Our target is an SDR family oxidoreductase from Actinomycetes: MDHDDSGPCLTWRSAQPLWDSADVLVNSAGIMLLGPFSPEQHQDYRAMIEANLLGAITATEVFLEQLRDGSAGDLINISSVAGRTARAGNGVYAASKWGMNGWSESLRQELLPGVRVTLIEPGGGDTELPTHITHVATRETVQKGYDQATVKPEEVAEIIAFVLARPRHLAINEVLRRPADQLG

We start from this 63-residue minibinder: MEFEVDDFHVEMEPEEEDGYKRYKARVISPSPEGNFVIILVPLDVSEEEVREVAEEFIKEHLQ

Predicted complex (target, then binder):
Amino acid sequence: MDHDDSGPCLTWRSAQPLWDSADVLVNSAGIMLLGPFSPEQHQDYRAMIEANLLGAITATEVFLEQLRDGSAGDLINISSVAGRTARAGNGVYAASKWGMNGWSESLRQELLPGVRVTLIEPGGGDTELPTHITHVATRETVQKGYDQATVKPEEVAEIIAFVLARPRHLAINEVLRRPADQLG
Amino acid sequence: MEFEVDDFHVEMEPEEEDGYKRYKARVISPSPEGNFVIILVPLDVSEEEVREVAEEFIKEHLQ
Repeated sequence: MDHDDSGPCLTWRSAQPLWDSADVLVNSAGIMLLGPFSPEQHQDYRAMIEANLLGAITATEVFLEQLRDGSAGDLINISSVAGRTARAGNGVYAASKWGMNGWSESLRQELLPGVRVTLIEPGGGDTELPTHITHVATRETVQKGYDQATVKPEEVAEIIAFVLARPRHLAINEVLRRPADQLG
Repeated sequence: MEFEVDDFHVEMEPEEEDGYKRYKARVISPSPEGNFVIILVPLDVSEEEVREVAEEFIKEHLQ
């Protein structure tokens, strides 16, 4: 049972018995604003750090107790191949995703064994997937549209579903998806 | 450990990071235009379970 009329004395709990035992938070990446490094783009840099990194951290702070109190919590952080590489023109975007990766791994270690933390790292036209609202905890997706002409959010959603469907003892820590020519 | 799933080559081996042992599975596409995946899974699962995860992922997402 999901309620929108929660009282102020609770961080509202809309649990049904099944969903009280399984909480999912999906942090979808925010924005990608690329270009040569320039002081004139300072506000773009701040916006990327705030949306891509601090936004995910803040959402996780808000829902941390719910993730931990459930018997089957999952935190899914949408990062990027840019969280492991960098190219000319994407430096602050990459910094936000490298920060996402580092923070996620540290938190994954802290939340074991009760909460699974999974990084999803799309490449080749990185995806800024809108997050579906699920039961108790959901991160709303920041709308993006600056530098991505076509993005297939369905593929990322399918990967999320695959990760969530694993038995609880099987934790997928990372799924990295790159164009094939990067290995060879 | 290496194996094939359809035309995909999978290299799977344990690794240890930060006190945890994991399996790293690299899925290598038969085509230069294909995608590859790295799946890291805690070693508290069996090698067969990790193989099954890799096979299922390939079938659902790379075919």

All structures and binding effects here are model predictions, so experiments might tell a different story.

For the first mutant, V37->A, the model predicts impaired binding. V37, on the binder's fourth strand, only grazes target V175 and L176. Alanine keeps just the light touch on L176, and the binder's neighbouring I38 stops packing against that leucine. Even a marginal side chain, it seems, can help seat a strand. The starting design remains the incumbent.

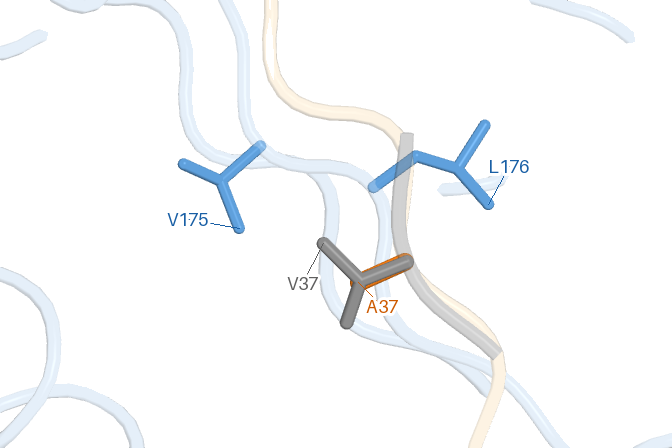
V37->A beside target V175 and L176, with the old side chain gray, the new one orange and the target's residues blue. The close-ups each come from a single predicted structure, whose polar contacts are dashed; some don't hold up in repeat predictions, and the text doesn't count them.

Next, E56->D: predicted binding holds steady versus the incumbent. Either acid, projecting from the binder's helix, lies against target F162 and forms a salt bridge with target R166. The shorter one apparently reaches far enough but offers no advantage, so E56 stays.

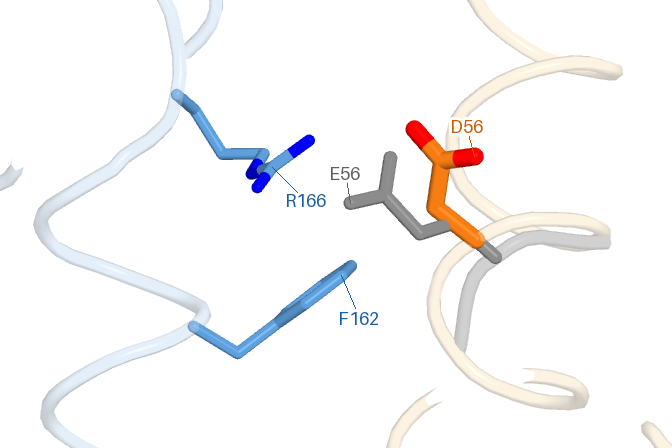
E56->D with target F162 and R166.

We try I38->V + L40->M, and binding rises greatly, according to the model. The binder's fourth strand slides along its partner strand in the target. Position 38 moves its backbone hydrogen bonding from target L176 to N173 and E174, while position 40 moves from target N173 to A171, with the flexible methionine resting against target L112 and A171. Binder F36 leaves target R178 and meets R84. The new register probably fits better, though we cannot credit either substitution alone. This mutant becomes the incumbent.

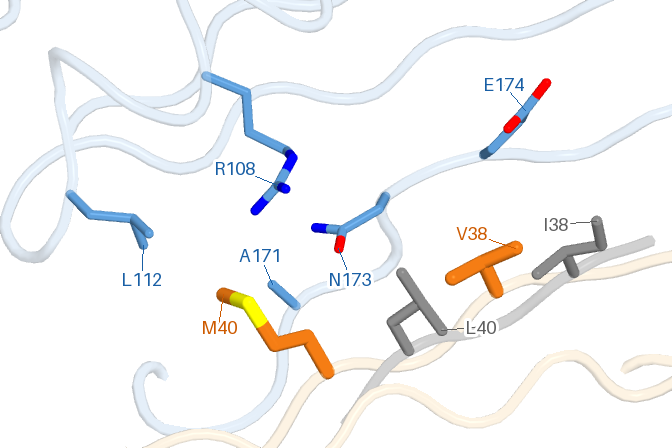
I38->V + L40->M with target R108, L112, A171, N173 and E174, the old binder laid onto the new pose.

Carrying R22->D + H61->R, the binder is predicted to bind far worse than the incumbent. R22, on its third strand, had a salt bridge to target E105 and a hydrogen bond to N173. H61, on its helix, lay against target E158, I159 and F162. A charged arginine may suit that partly hydrophobic patch poorly, but the model cannot place this mutant reliably, so the cause stays open.

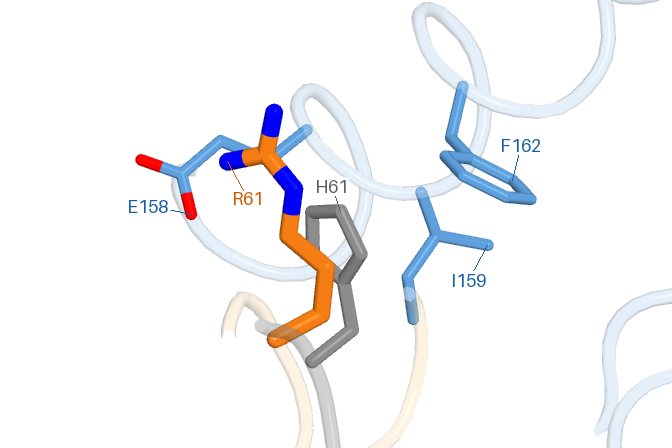
H61->R with target E158, I159 and F162, the mutant laid onto the earlier design's pose.

With V37->I + H61->I, engagement with the target is expected to strengthen. Both positions keep their partners: binder I37 touches target I172 and V175, and binder I61 covers target E158, I159 and F162 while its backbone still hydrogen-bonds to R177. Isoleucine plausibly fills these largely nonpolar surfaces better, although the two effects cannot be separated. Both substitutions go forward.

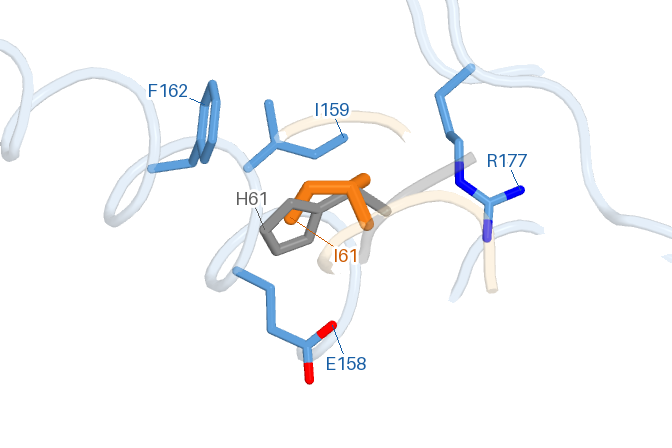
H61->I with target E158, I159, F162 and R177.

Here V45->A + E60->D keeps modelled binding about level. Binder V45, in a loop, brushed target H169, and E60, on the helix, brushed target F162. Neither shorter replacement holds a lasting contact, which suggests those touches contribute little. The incumbent stands.

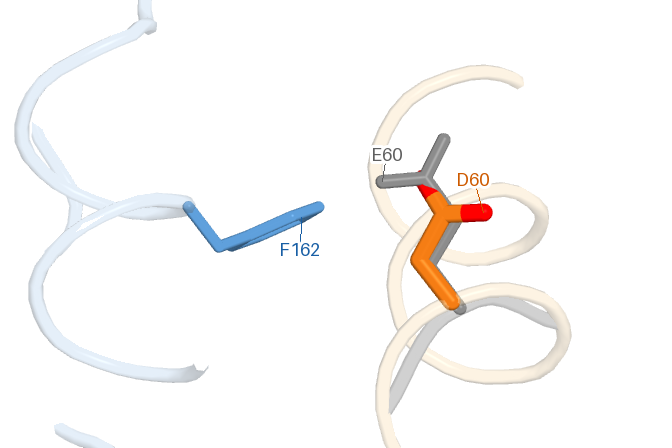
E60->D with target F162.

For R22->E + E60->G, the model returns essentially unaltered binding. Glutamate at binder position 22 removes a positive charge from beside target R108 and keeps the hydrogen bond to target N173, while glycine gives up the faint contact with target F162. Either the charge relief is worth little, or putting glycine in a helix offsets it. Neither substitution is kept.

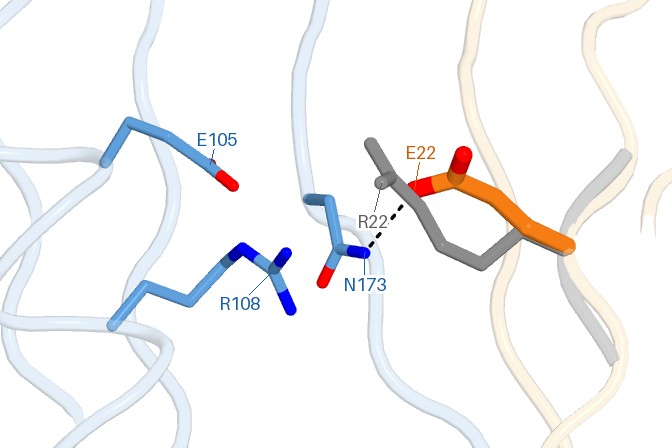
R22->E with target E105, R108 and N173.

Now F36->Y + F57->M: computed binding deteriorates versus the incumbent. Binder F36 nestled against target R84, E174 and L176, and tyrosine adds hydrogen bonds to target R84, E121 and E174. On the helix, M57 keeps target F162 and V175 and adds I159, but binder E56 loses its salt bridge to target R166. That loss, or the cost of stripping water from a hydroxyl, may outweigh the added contacts. We keep both phenylalanines.

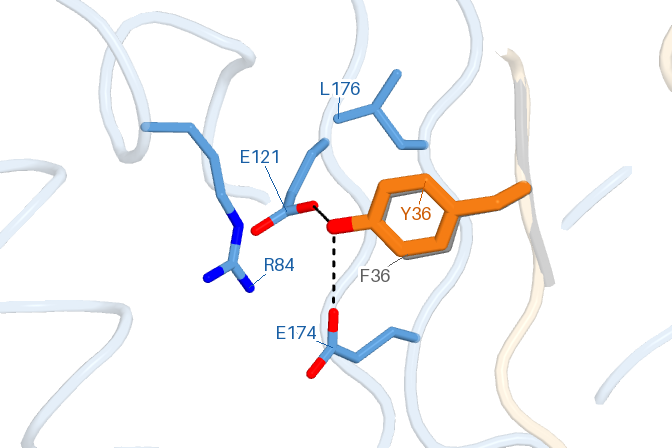
F36->Y with target R84, E121, E174 and L176.

We try R22->W + I39->V, and binding drops steeply in the model. Binder R22 hydrogen-bonded to target N173, and I39, on the fourth strand, leaned on target L170. Tryptophan may crowd the interface while valine trims a hydrophobic contact, but with no dependable pose for the mutant, that is conjecture. The incumbent stays.

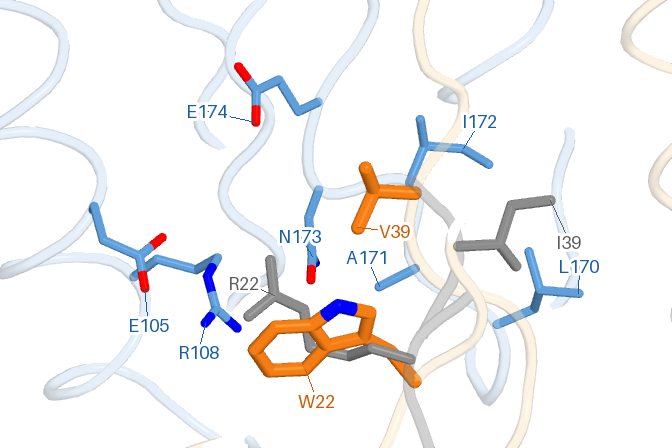
R22->W + I39->V with target E105, R108 and L170 through E174, the mutant laid onto the earlier design's pose.

Carrying N35->D + F36->M, the binder is expected to bind much worse than the incumbent. On the fourth strand, N35 hydrogen-bonded to the backbone of target R178; aspartate instead pairs its charge with target R177. The pose changes, M36 moves its backbone bond from target L176 to R178, and binder I37 loses target I172. The new salt bridge apparently cannot make up for the lost ring packing and register, and the pair is dropped.

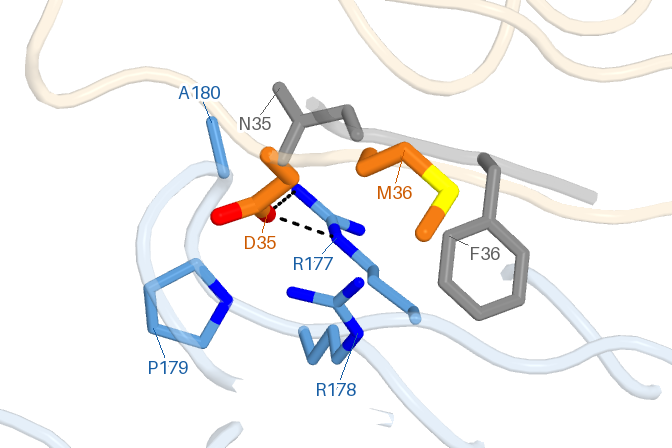
N35->D + F36->M with target R177 through A180, the old binder laid onto the new pose.

The F36->L + V41->T mutant's predicted engagement fades sharply. Both positions lie on the binder's fourth strand. Threonine retains valine's contact with target L170 and adds A171, but the binder shifts, and leucine sits against target R178, away from the ring's former partners. Hydrophobicity alone may not suffice at position 36, though threonine could share the blame. Neither goes forward.

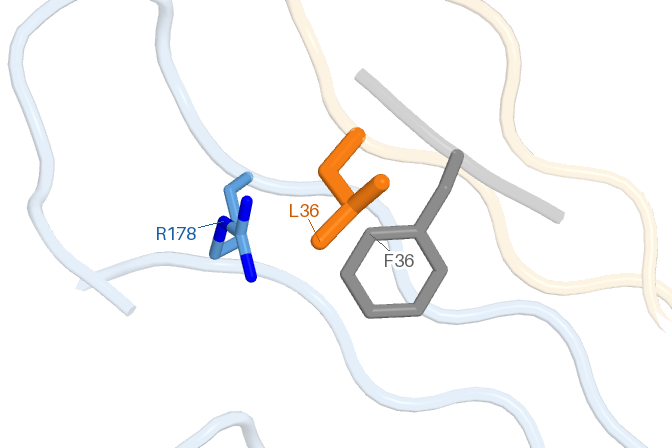
F36->L with target R178, the old binder laid onto the new pose.

Here N35->W keeps computed binding steady. Tryptophan trades the hydrogen bond to the backbone of target R178 for packing against target I159, V175 and R177. Binder E33 gains a salt bridge to R177, while binder I61 and L62 let go of it. Gains and losses seem to cancel, and N35 stays.

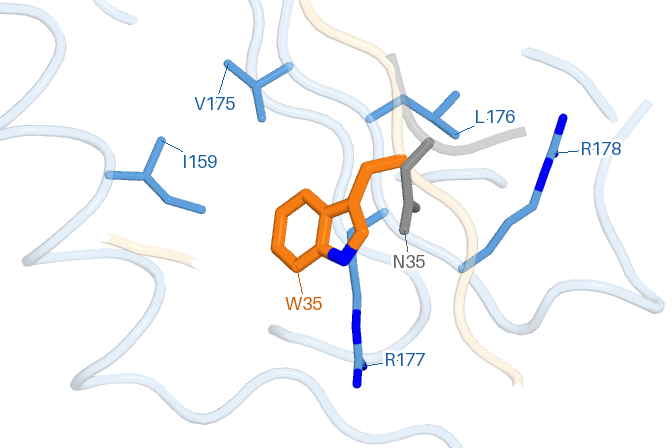
N35->W with target I159 and V175 through R178.

For V53->T, the model predicts improved binding. This helix position touches target F162 and L170 both before and after, threonine being roughly valine's shape with a hydroxyl replacing one methyl. Binder M40 picks up a contact with target N173, but the contacts do not really explain the gain. This is our new incumbent.

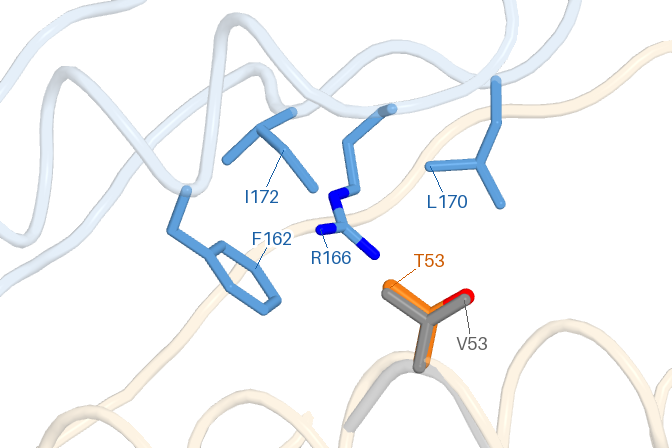
V53->T with target F162, R166, L170 and I172.

Next, F36->I + M40->F: predicted binding deteriorates badly versus the incumbent. Binder I36 abandons target R84, E174 and L176 for L183. Binder F40 retains only target N173, losing L112 and both the packing and the backbone bond at A171. A rigid ring may not fit where methionine could bend, but both ends of the strand are disturbed at once, so we cannot apportion the loss. The incumbent holds.

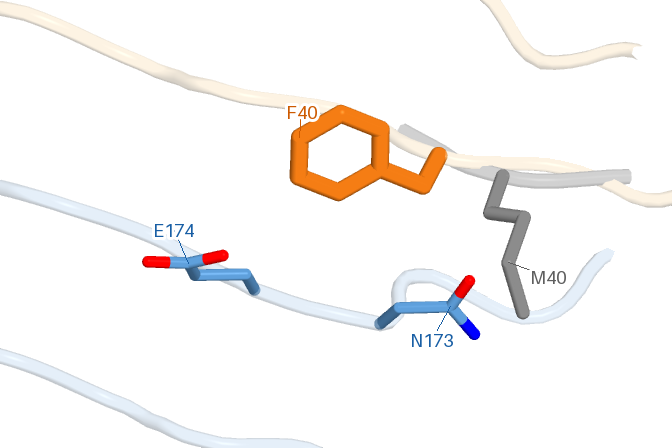
M40->F with target N173 and E174, the old binder laid onto the new pose.

We try E17->D + Y20->I, and modelled binding falls a long way. In this binder loop, E17 formed a salt bridge with target R108, and Y20 rested on target L112. The shorter aspartate finds no stable partner, and isoleucine meets target Q109 instead. The binder moves, and its F36 loses target R84. The reach of these loop side chains probably helps fix the pose, and both originals stay.

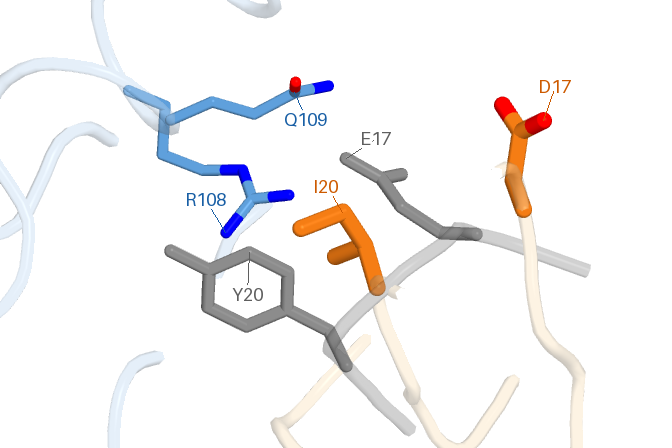
E17->D + Y20->I with target R108 and Q109, the old binder laid onto the new pose.

Carrying F36->M + I37->A, the binder is computed to bind far worse than the incumbent. Its M36 moves to target R178 and A180, while A37 surrenders target I172 and V175 and only skims L176 and R177. The backbone pairing at this end of the strand reverts to that of the starting design, suggesting that the larger side chains together hold the newer register. We keep them.

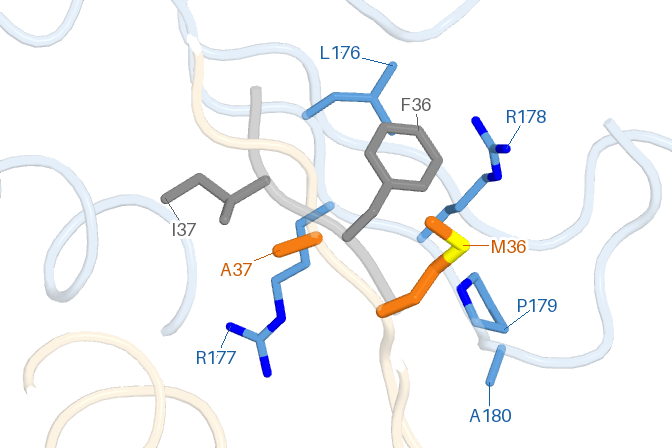
F36->M + I37->A with target L176 through A180, the old binder laid onto the new pose.

With R22->Y + F36->V, engagement is expected to weaken greatly. Tyrosine removes the binder's positive charge near target R108 but adds a ring, and valine is probably too small to span target R84, E174 and L176. The model settles on no trustworthy arrangement, so new contacts cannot tell us more. The incumbent remains.

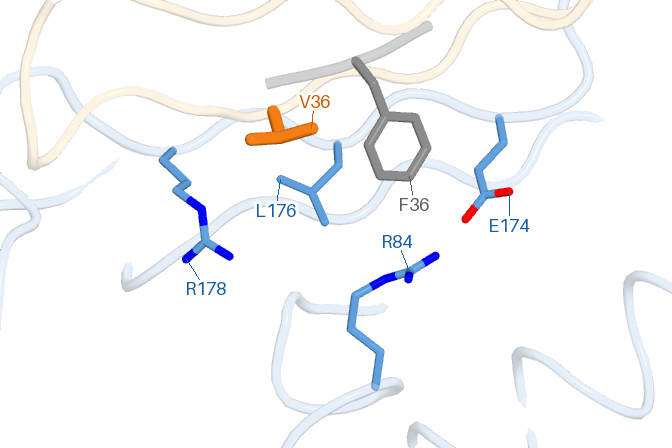
F36->V with target R84, E174, L176 and R178, the mutant laid onto the earlier design's pose.

Here I61->L leaves predicted binding about the same. From the binder's helix, leucine covers target E158, I159 and F162 as isoleucine did, and the backbone bond to target R177 persists. This patch seems indifferent to where the side chain branches, and I61 stays.

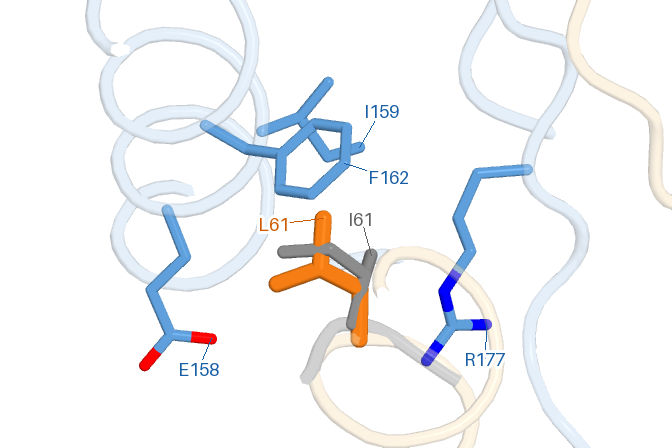
I61->L with target E158, I159, F162 and R177.

The best design, then, carries V37->I + I38->V + L40->M + V53->T + H61->I. Its interface is modelled with confidence, and it is predicted to bind far better than the start. Here is its sequence: MEFEVDDFHVEMEPEEEDGYKRYKARVISPSPEGNFIVIMVPLDVSEEEVRETAEEFIKEILQ

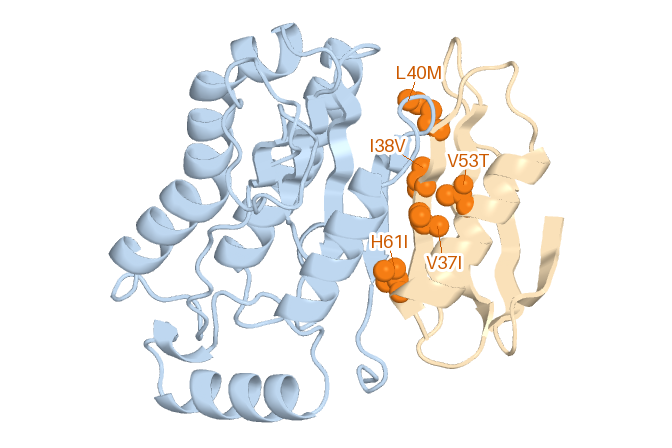
The whole final complex, with the target pale blue, the binder pale orange and the side chains that differ from the start as orange spheres.

So what does this target want? Above all, the predictions favor a binder strand paired in one register, with the backbone of F36 bonded to target L176, V38 to target N173 and E174, and M40 to target A171. Along it they favor phenylalanine at 36, branched hydrophobic side chains at 37 and 39, and compact valine at 38 together with flexible methionine at 40. Every mutant replacing F36 fares worse, though each carries a second substitution.

On the binder's helix, the predictions favor covering the patch around target F162 with threonine at 53, phenylalanine at 57 and isoleucine or leucine at 61, with either acid at 56 to meet target R166. In the binder's loop, they favor keeping the long acid E17 for target R108 and the aromatic Y20 for target L112. Binder positions 45 and 60 appear tolerant, 35 accepts tryptophan, and 22 accepts glutamate, although the pairs putting aspartate or an aromatic ring at 22 fare badly. What the predictions discourage is shrinking position 37 to alanine, giving up the phenylalanine at 36, or gaining a polar contact at the expense of the strand's register.